# Substitutions in a minibinder against a Hymenobacter outer membrane protein

The target is an outer membrane protein beta-barrel domain-containing protein from Hymenobacter.

Target sequence: MKFSAFLLGTALALPLAAAQTSPNKSYVGLNAGASFALGDFGKADYFNNQAGFAKTGLHVALDGAHFFGGGIVGLAGQVAFTDNGRLTAKDLTDQFGPGFTDGFGVAESTLRSDKRYRRLTAMVGPTFMFGGDKLKLEVRGLVGLVHSLGTPTVTVQLEDNDQTLLTQYSSTSTVFGYQAGLGLHYALTPALGVVLRGDYLGASDLSIDNANRTNNAGRLQTKQPVTALNTSLGLTFAFGK

Starting binder: MLKITVKEFKKKLKEQAEKGENLNFFQQLILTLFAEALGVPVDEDPSETLARLKDGDTVIIEMVYDKENDEAKIKVKR

Here is the predicted structure of the unmutated complex.
């Protein structure tokens, strides 16, 4: 299918959808739900250099949109907090399979993990909302910043002298990201509604520093992709004309 | 448990390096544990540590989960 046919089809569909859509008010919404880690971010595979061991967790967002002239095209914004869980010592042990009892060599160390995948996002972009007075479908594309509040830390120490062999530090960096989202809005009253959302989040890789016992500066970096499907249910408050 | 030869581990790391990929934490951990078990100095540069390992050596890494403390106990044998 040629690119020109796609543009022509879009150019004809948008005016028809606008003519059939009831006026769109501005809204502000509060959303809560689950974040499902996708791709390598969610994989539990110790030889996959991009595996994140991230888990399903909490997603909370404050969002809103303004629709130009009450039409189908608007500008949306979102600020969100997302938690994709922690890496546990059990997760790592499970990758290595059952261990043997005593009788193996003398080098013993202890692995501990702490902190969780937590992030703040702030994004803006176009949104499109179609439908009647009661039920509307919103499609939005957002770009902006993904700020890591933390990623799991991992420390491995020798038991006999407490010397640290290797440390993975928590990342607190900020990277670019994007979202592509769908929202199904149902009006309870002219001002109050509910929305069911599914948002795909992608971002530039986080840099996570590691250090061994000869290097405290974190010269060894892991590049962690962050991709997630954020699902939520929200309350919306519509205002304006 | 993980039982792996140095030759197999080097092969996997060469494949990643050819793709321009960095070592992840677990690969760095395995490398460090190999070095400890074989009495080889750990370098700031993983490629220097890796070059110090003899291809014919085999290392066994065993992890046991300690539920009470939420820790993994690691034992290494050659």
């Amino acid at each position: 299918m040629k690119f020109s046919a796609f543009l022509l089809g879009t150019a004809l569909a948008l005016p028809l959808a606008a003519a059939q859509t009831s006026p769109n008010k501005s809204y502000v919404g509060l959303n809560a739900g689950a974040s499902f880690a996708l791709g390598d971010f969610g994989k539990a595979d110790y030889f996959n250099n991009q595996a994140g061991f991230a888990k399903t967790g909490l997603h909370v967002a404050l969002d809103g949109a303004h629709f130009f002239g009450g039409g189908i095209v608007g500008l949306a914004g979102q600020v969100a907090f997302t938690d994709n869980g922690r890496l546990t010592a059990k997760d790592l042990t499970d990758q290595f399979g059952p261990g043997f009892t005593d009788g193996f060599g003398v080098a013993e160390s202890t692995l501990r993990s702490d902190k969780r995948y937590r992030r703040l996002t702030a994004m803006v972009g176009p949104t499109f909302m179609f439908g009647g007075d009661k039920l509307k479908l919103e499609v939005r594309g957002l770009v902006g910043l993904v700020h890591s509040l933390g990623t799991p830390t991992v420390t491995v120490q020798l038991e006999d002298n407490d010397q640290t062999l290797l440390t993975q530090y928590s990342s607190t960096s900020t990277v670019f990201g994007y979202q592509a989202g769908l929202g199904l809005h149902y009006a309870l009253t002219p001002a109050l509604g509910v929305v069911l959302r599914g948002d795909y989040l992608g971002a530039s890789d986080l840099s996570i520093d590691n250090a061994n016992r000869t290097n405290n500066a974190g010269r060894l970096q892991t590049k962690q992709p962050v991709t997630a499907l954020n699902t939520s249910l929200g309350l919306t408050f519509a205002f304006g004309k | 448990m993980l039982k792996i030869t140095v030759k197999e581990f080097k092969k996997k790391l060469k494949e990643q390096a050819e793709k321009g990929e960095n070592l992840n934490f677990f690969q760095q951990l395995i490398l460090t544990l190999f070095a400890e078990a074989l009495g080889v100095p750990v370098d700031e540069d993983p490629s220097e540590t890796l070059a110090r390992l003899k291809d014919g050596d085999t290392v066994i890494i065993e992890m046991v989960y300690d539920k009470e403390n939420d820790e993994a106990k690691i034992k290494v044998k050659r």

All structures and binding changes described here are computational predictions, not measurements.

## Q16H

Q16H against the starting binder is a tie in predicted binding. In the binder's first helix, histidine keeps glutamine's contact with target Asn49 and adds a hydrogen bond to it. Binder Glu21 loses its own bond to that residue, so the changes may cancel. The starting binder remains the running best.

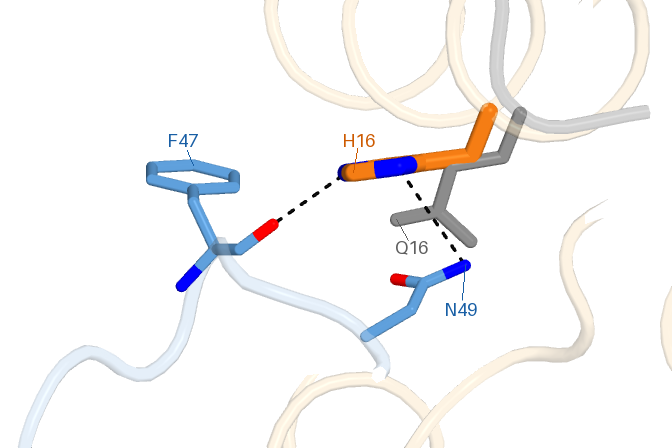
Q16H, with the old side chain in gray, the new one in orange, and target Phe47 and Asn49 in blue. Dashes in these pictures mark polar contacts in a single prediction; the text goes by what most predictions agree on, which may be fewer bonds.

## M63E/K73R

M63E/K73R yields a binder predicted to hold the target more loosely, and is dropped. On the binder's second strand, Glu63 gains a hydrogen bond to target Thr93 but puts a charge against target Phe96, where nonpolar methionine probably fits better. On the third strand, Arg73 loses lysine's hydrogen bond to target Thr110 and salt bridge to Glu159. Either substitution could be responsible.

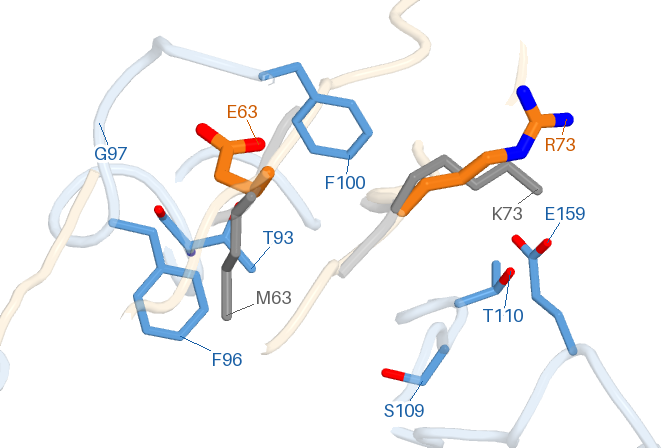
M63E/K73R with target Thr93, Phe96, Thr110 and Glu159.

## D43G/A72R

The D43G/A72R change decreases predicted affinity and is discarded. Binder loop position 43 loses its backbone hydrogen bond to target Asn212, perhaps because glycine is more flexible. Binder Arg72 keeps its backbone pairing with target Leu111 but brings a charged side chain to nonpolar Ala89 and Leu92. The two effects cannot be separated.

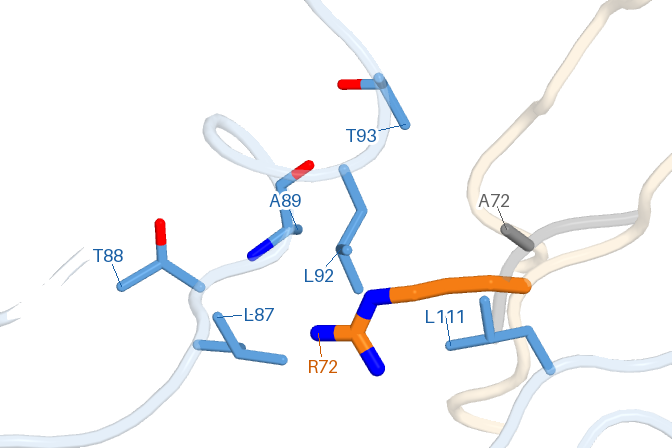
A72R with target Ala89, Leu92 and Leu111.

## I74L

I74L is likely a wash for computed binding and is not kept. Both isomers let the binder's third strand pair with the backbone of target Ser109, and both rest against target Leu111. Leucine's added packing against Ser109 brings no evident benefit.

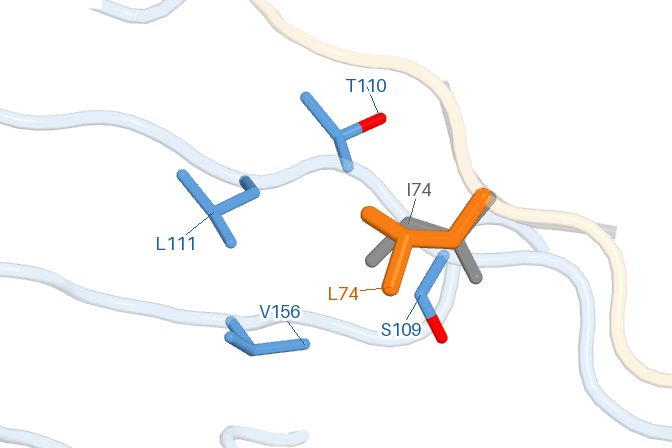
I74L with target Ser109 and Leu111.

## F26L

With F26L, predicted binding is essentially unaffected, and the running best stands. In the binder's second helix, leucine meets target Tyr46, Phe53 and Leu92, as phenylalanine does, and also reaches Gln95 and Phe96. This hydrophobic patch apparently does not require an aromatic partner.

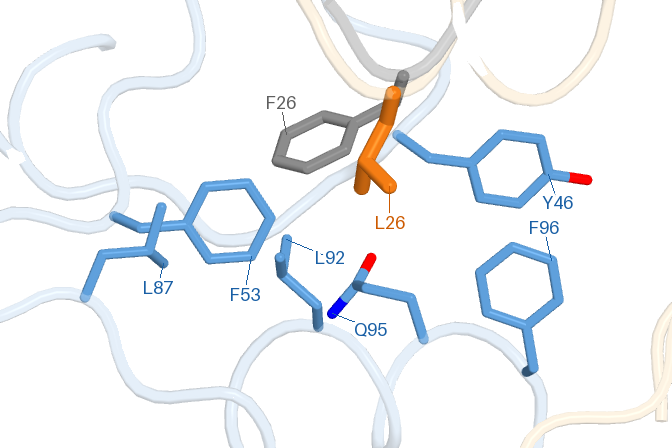
F26L with target Tyr46, Phe53, Leu92 and Phe96.

## E71A/K73R

As far as modelled binding goes, E71A/K73R is neutral, so neither substitution is kept. On the binder's third strand, Ala71 gives up the salt bridge to target Arg112. Binder Arg73 loses the hydrogen bond to target Thr110, but here retains the bridge to Glu159 and leans on Phe100. The lost bonds may be dispensable, or offset by new ones between binder Glu62 and target Thr101.

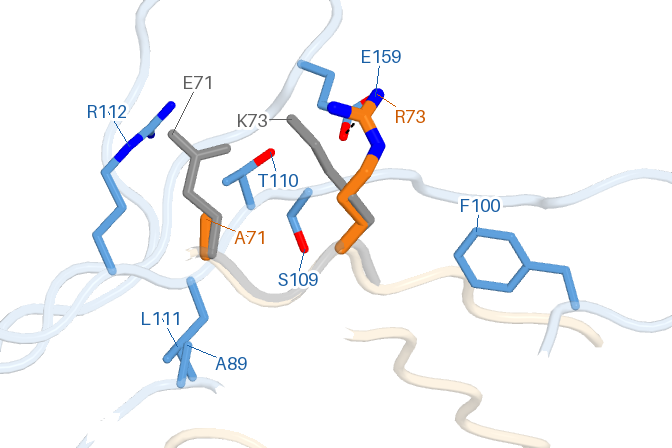
E71A/K73R with target Phe100, Thr110, Arg112 and Glu159.

## E36I

E36I versus the running best: the predicted advantage goes to the running best. Glu36, in the binder's second helix, lies against target Leu165 and forms a salt bridge with Arg213. Isoleucine cannot pair with that charge and only grazes the leucine, which suggests that this site rewards glutamate's reach and acidity.

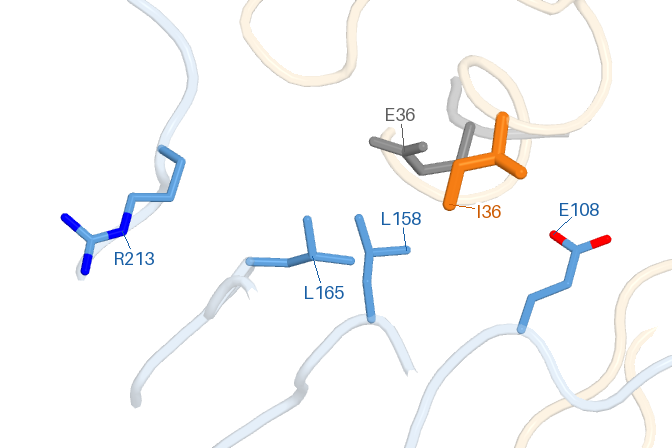
E36I with target Leu165 and Arg213.

## I74V

I74V yields a binder predicted to be about equivalent to the running best, which stays. The shorter valine loses contact with target Leu111 but preserves the backbone hydrogen bond to Ser109. Since isoleucine, leucine and valine fare alike, strand pairing probably matters more here than exact side-chain shape.

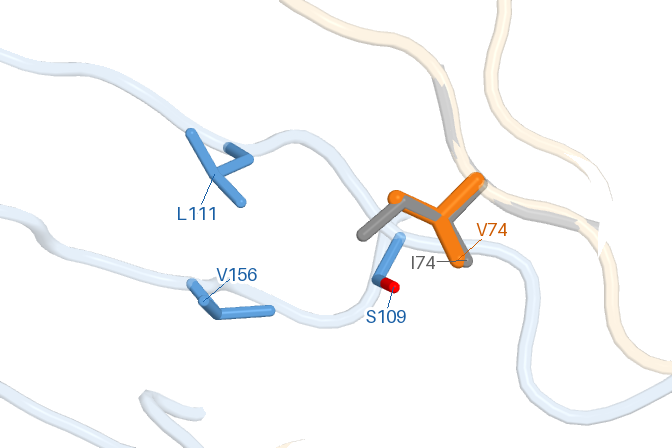
I74V with target Ser109, Leu111 and Val156.

## I30L

Within the binder, I30L leaves expected affinity much the same and is not carried forward. Isoleucine in the second helix touches target Tyr46 and Phe47, whereas leucine touches only Phe47. Keeping a nonpolar side chain on that ring may be enough.

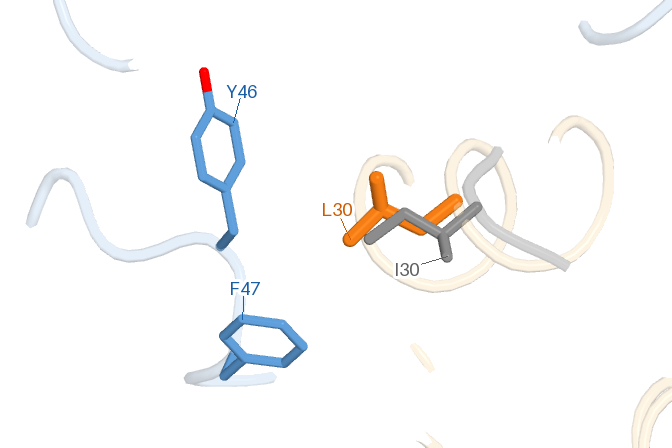
I30L with target Tyr46 and Phe47.

## Q27L

Q27L is likely an improvement in computed binding, and this design becomes the running best. In the binder's second helix, glutamine touches target Phe47 and hydrogen-bonds to its backbone. Leucine gives up that bond and nestles against both Phe47 and Asn49, while binder Gln16 gains bonds to their backbones. A nonpolar side chain plausibly suits the aromatic ring better, particularly when a neighbor takes over the hydrogen bonding.

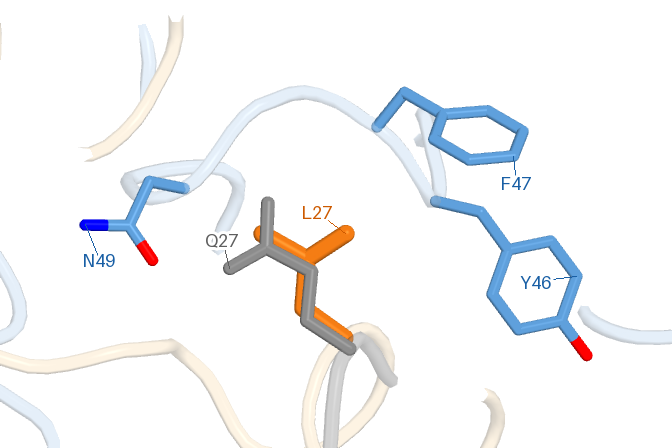
Q27L with target Tyr46, Phe47 and Asn49.

## L23I

With L23I, predicted binding improves, and the substitution joins Q27L in the running best. Both side chains at this loop position merely brush target Asn49 and Gln221, so direct contacts do not explain the gain. Beta-branched isoleucine may steady the loop and position nearby residues: binder Asn24 now touches target Thr222, and binder Gln28 hydrogen-bonds to target Asn210.

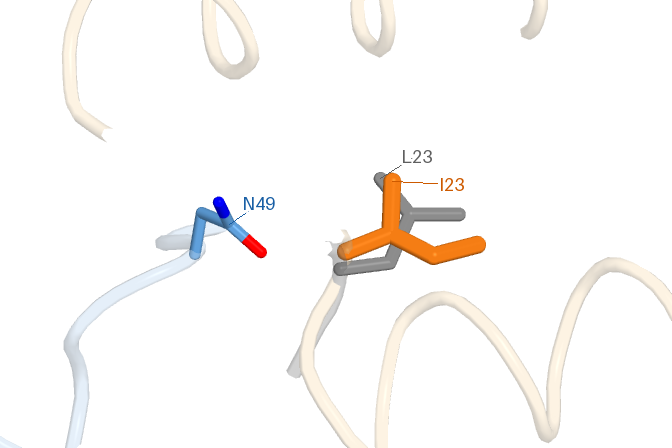
L23I with target Asn49.

## F9I/K19V

For modelled binding, F9I/K19V is strongly detrimental, and the pair is dropped. Both positions lie in the binder's first helix. Phe9 rests against target Phe47, a contact that isoleucine loses, and binder Leu2 also parts from that ring. Position 19 has no lasting target contact before or after. Lost aromatic packing is a plausible cause, but K19V could contribute by disturbing the helix.

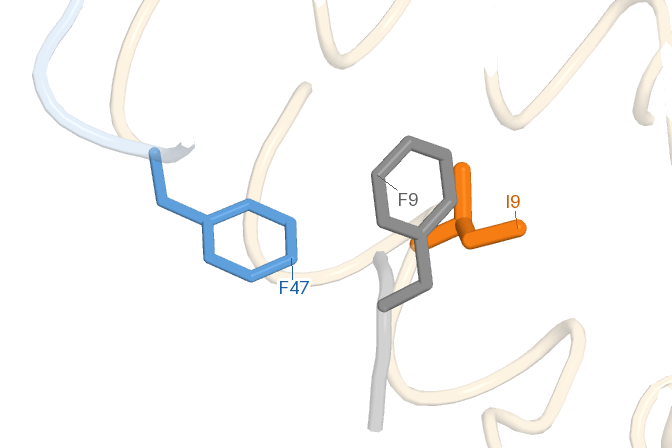
F9I with target Phe47.

## I23G

Between I23G and the running best, predicted binding favors the running best. Glycine gains a backbone hydrogen bond to target Thr222, but the contacts that binder Asn24 and Gln28 acquired with isoleucine disappear. This fits the idea that a bulky side chain organizes the loop.

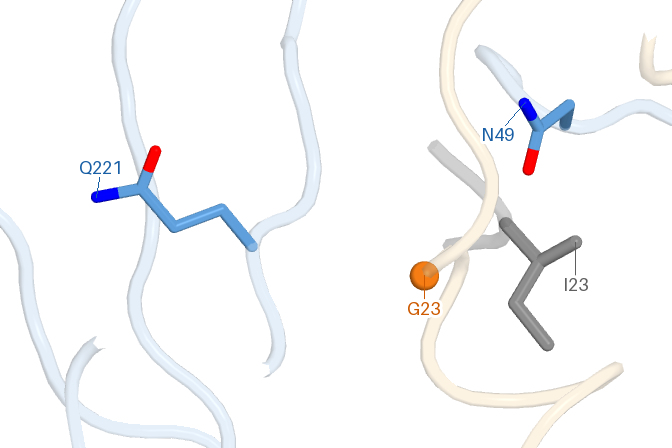
I23G with target Asn49 and Gln221.

## I23S

I23S yields a binder expected to be looser, so isoleucine stays. Like glycine, serine bonds through its backbone to target Thr222. However, binder Phe25 loses its own bond to that residue and its contact with target Asn210. The new hydrogen bond seems to come at the neighbors' expense.

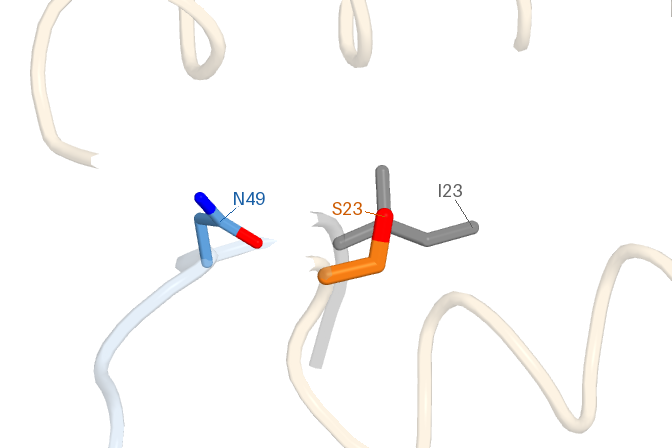
I23S with target Asn49.

## F26Y/A72I

The F26Y/A72I change increases predicted affinity, and both substitutions enter the running best. Binder Tyr26 stays against target Tyr46 and Phe53 but lets go of Leu87 and Leu92. Binder Ile72 keeps alanine's packing and backbone pairing with target Leu111 and extends to Leu92 and Thr93. Better filling of this largely nonpolar patch could explain the gain, though neither substitution is tested alone.

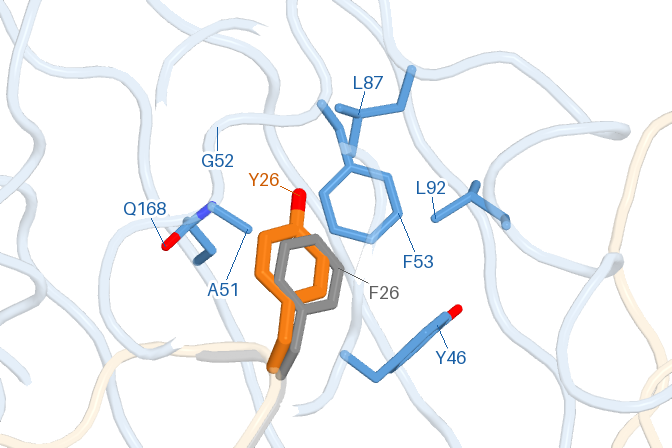
F26Y with target Tyr46, Phe53, Leu87 and Leu92.

## Y65N

With Y65N, computed binding suffers, and tyrosine is retained. Either residue on the binder's second strand touches target Ala89, so local contacts offer little explanation. Elsewhere, backbone hydrogen bonds from binder Phe25 and Val42 to the target are lost, which may reflect a shift in how the binder sits.

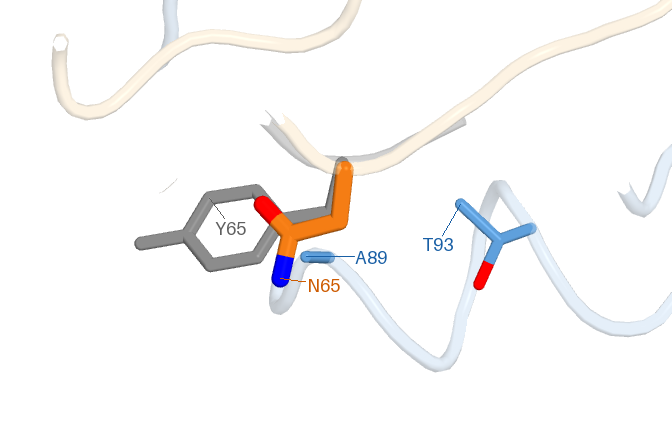
Y65N with target Ala89 and Thr93.

## L23I/F26Y/Q27L/A72I

The best design overall carries L23I/F26Y/Q27L/A72I. It is predicted to bind far better than the starting binder, and its interface is modelled with confidence.

Final binder: MLKITVKEFKKKLKEQAEKGENINFYLQLILTLFAEALGVPVDEDPSETLARLKDGDTVIIEMVYDKENDEIKIKVKR

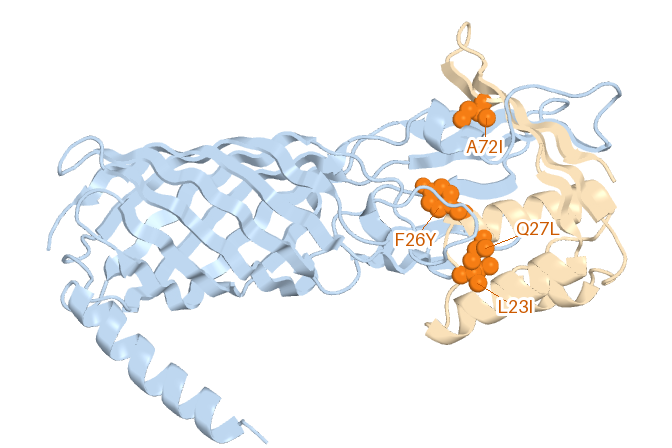
The final complex, with the target in pale blue, the binder in pale orange and the substituted side chains as orange spheres.

## What this target wants from a binder

The predictions favor hydrophobic cover around target Phe47, supplied by binder Leu2, Phe9, Leu27 and Ile30, with leucine also acceptable at position 30. They favor isoleucine at binder position 23, apparently for loop shape. Binder position 26 accommodates leucine or an aromatic ring against target Tyr46 and Phe53, while binder Glu36 provides an acidic partner for target Arg213.

Along the binder's third strand, the favored design pairs the backbones of positions 72 and 74 with target Leu111 and Ser109. Binder Ile72 does well in combination with Tyr26, and position 74 accepts any of the branched aliphatic side chains.

The predictions argue against glycine or serine at binder position 23, isoleucine at 36 and asparagine at 65. They also disfavor M63E/K73R and D43G/A72R, each of which puts a charge beside nonpolar target residues, and above all F9I/K19V, which strips packing from target Phe47.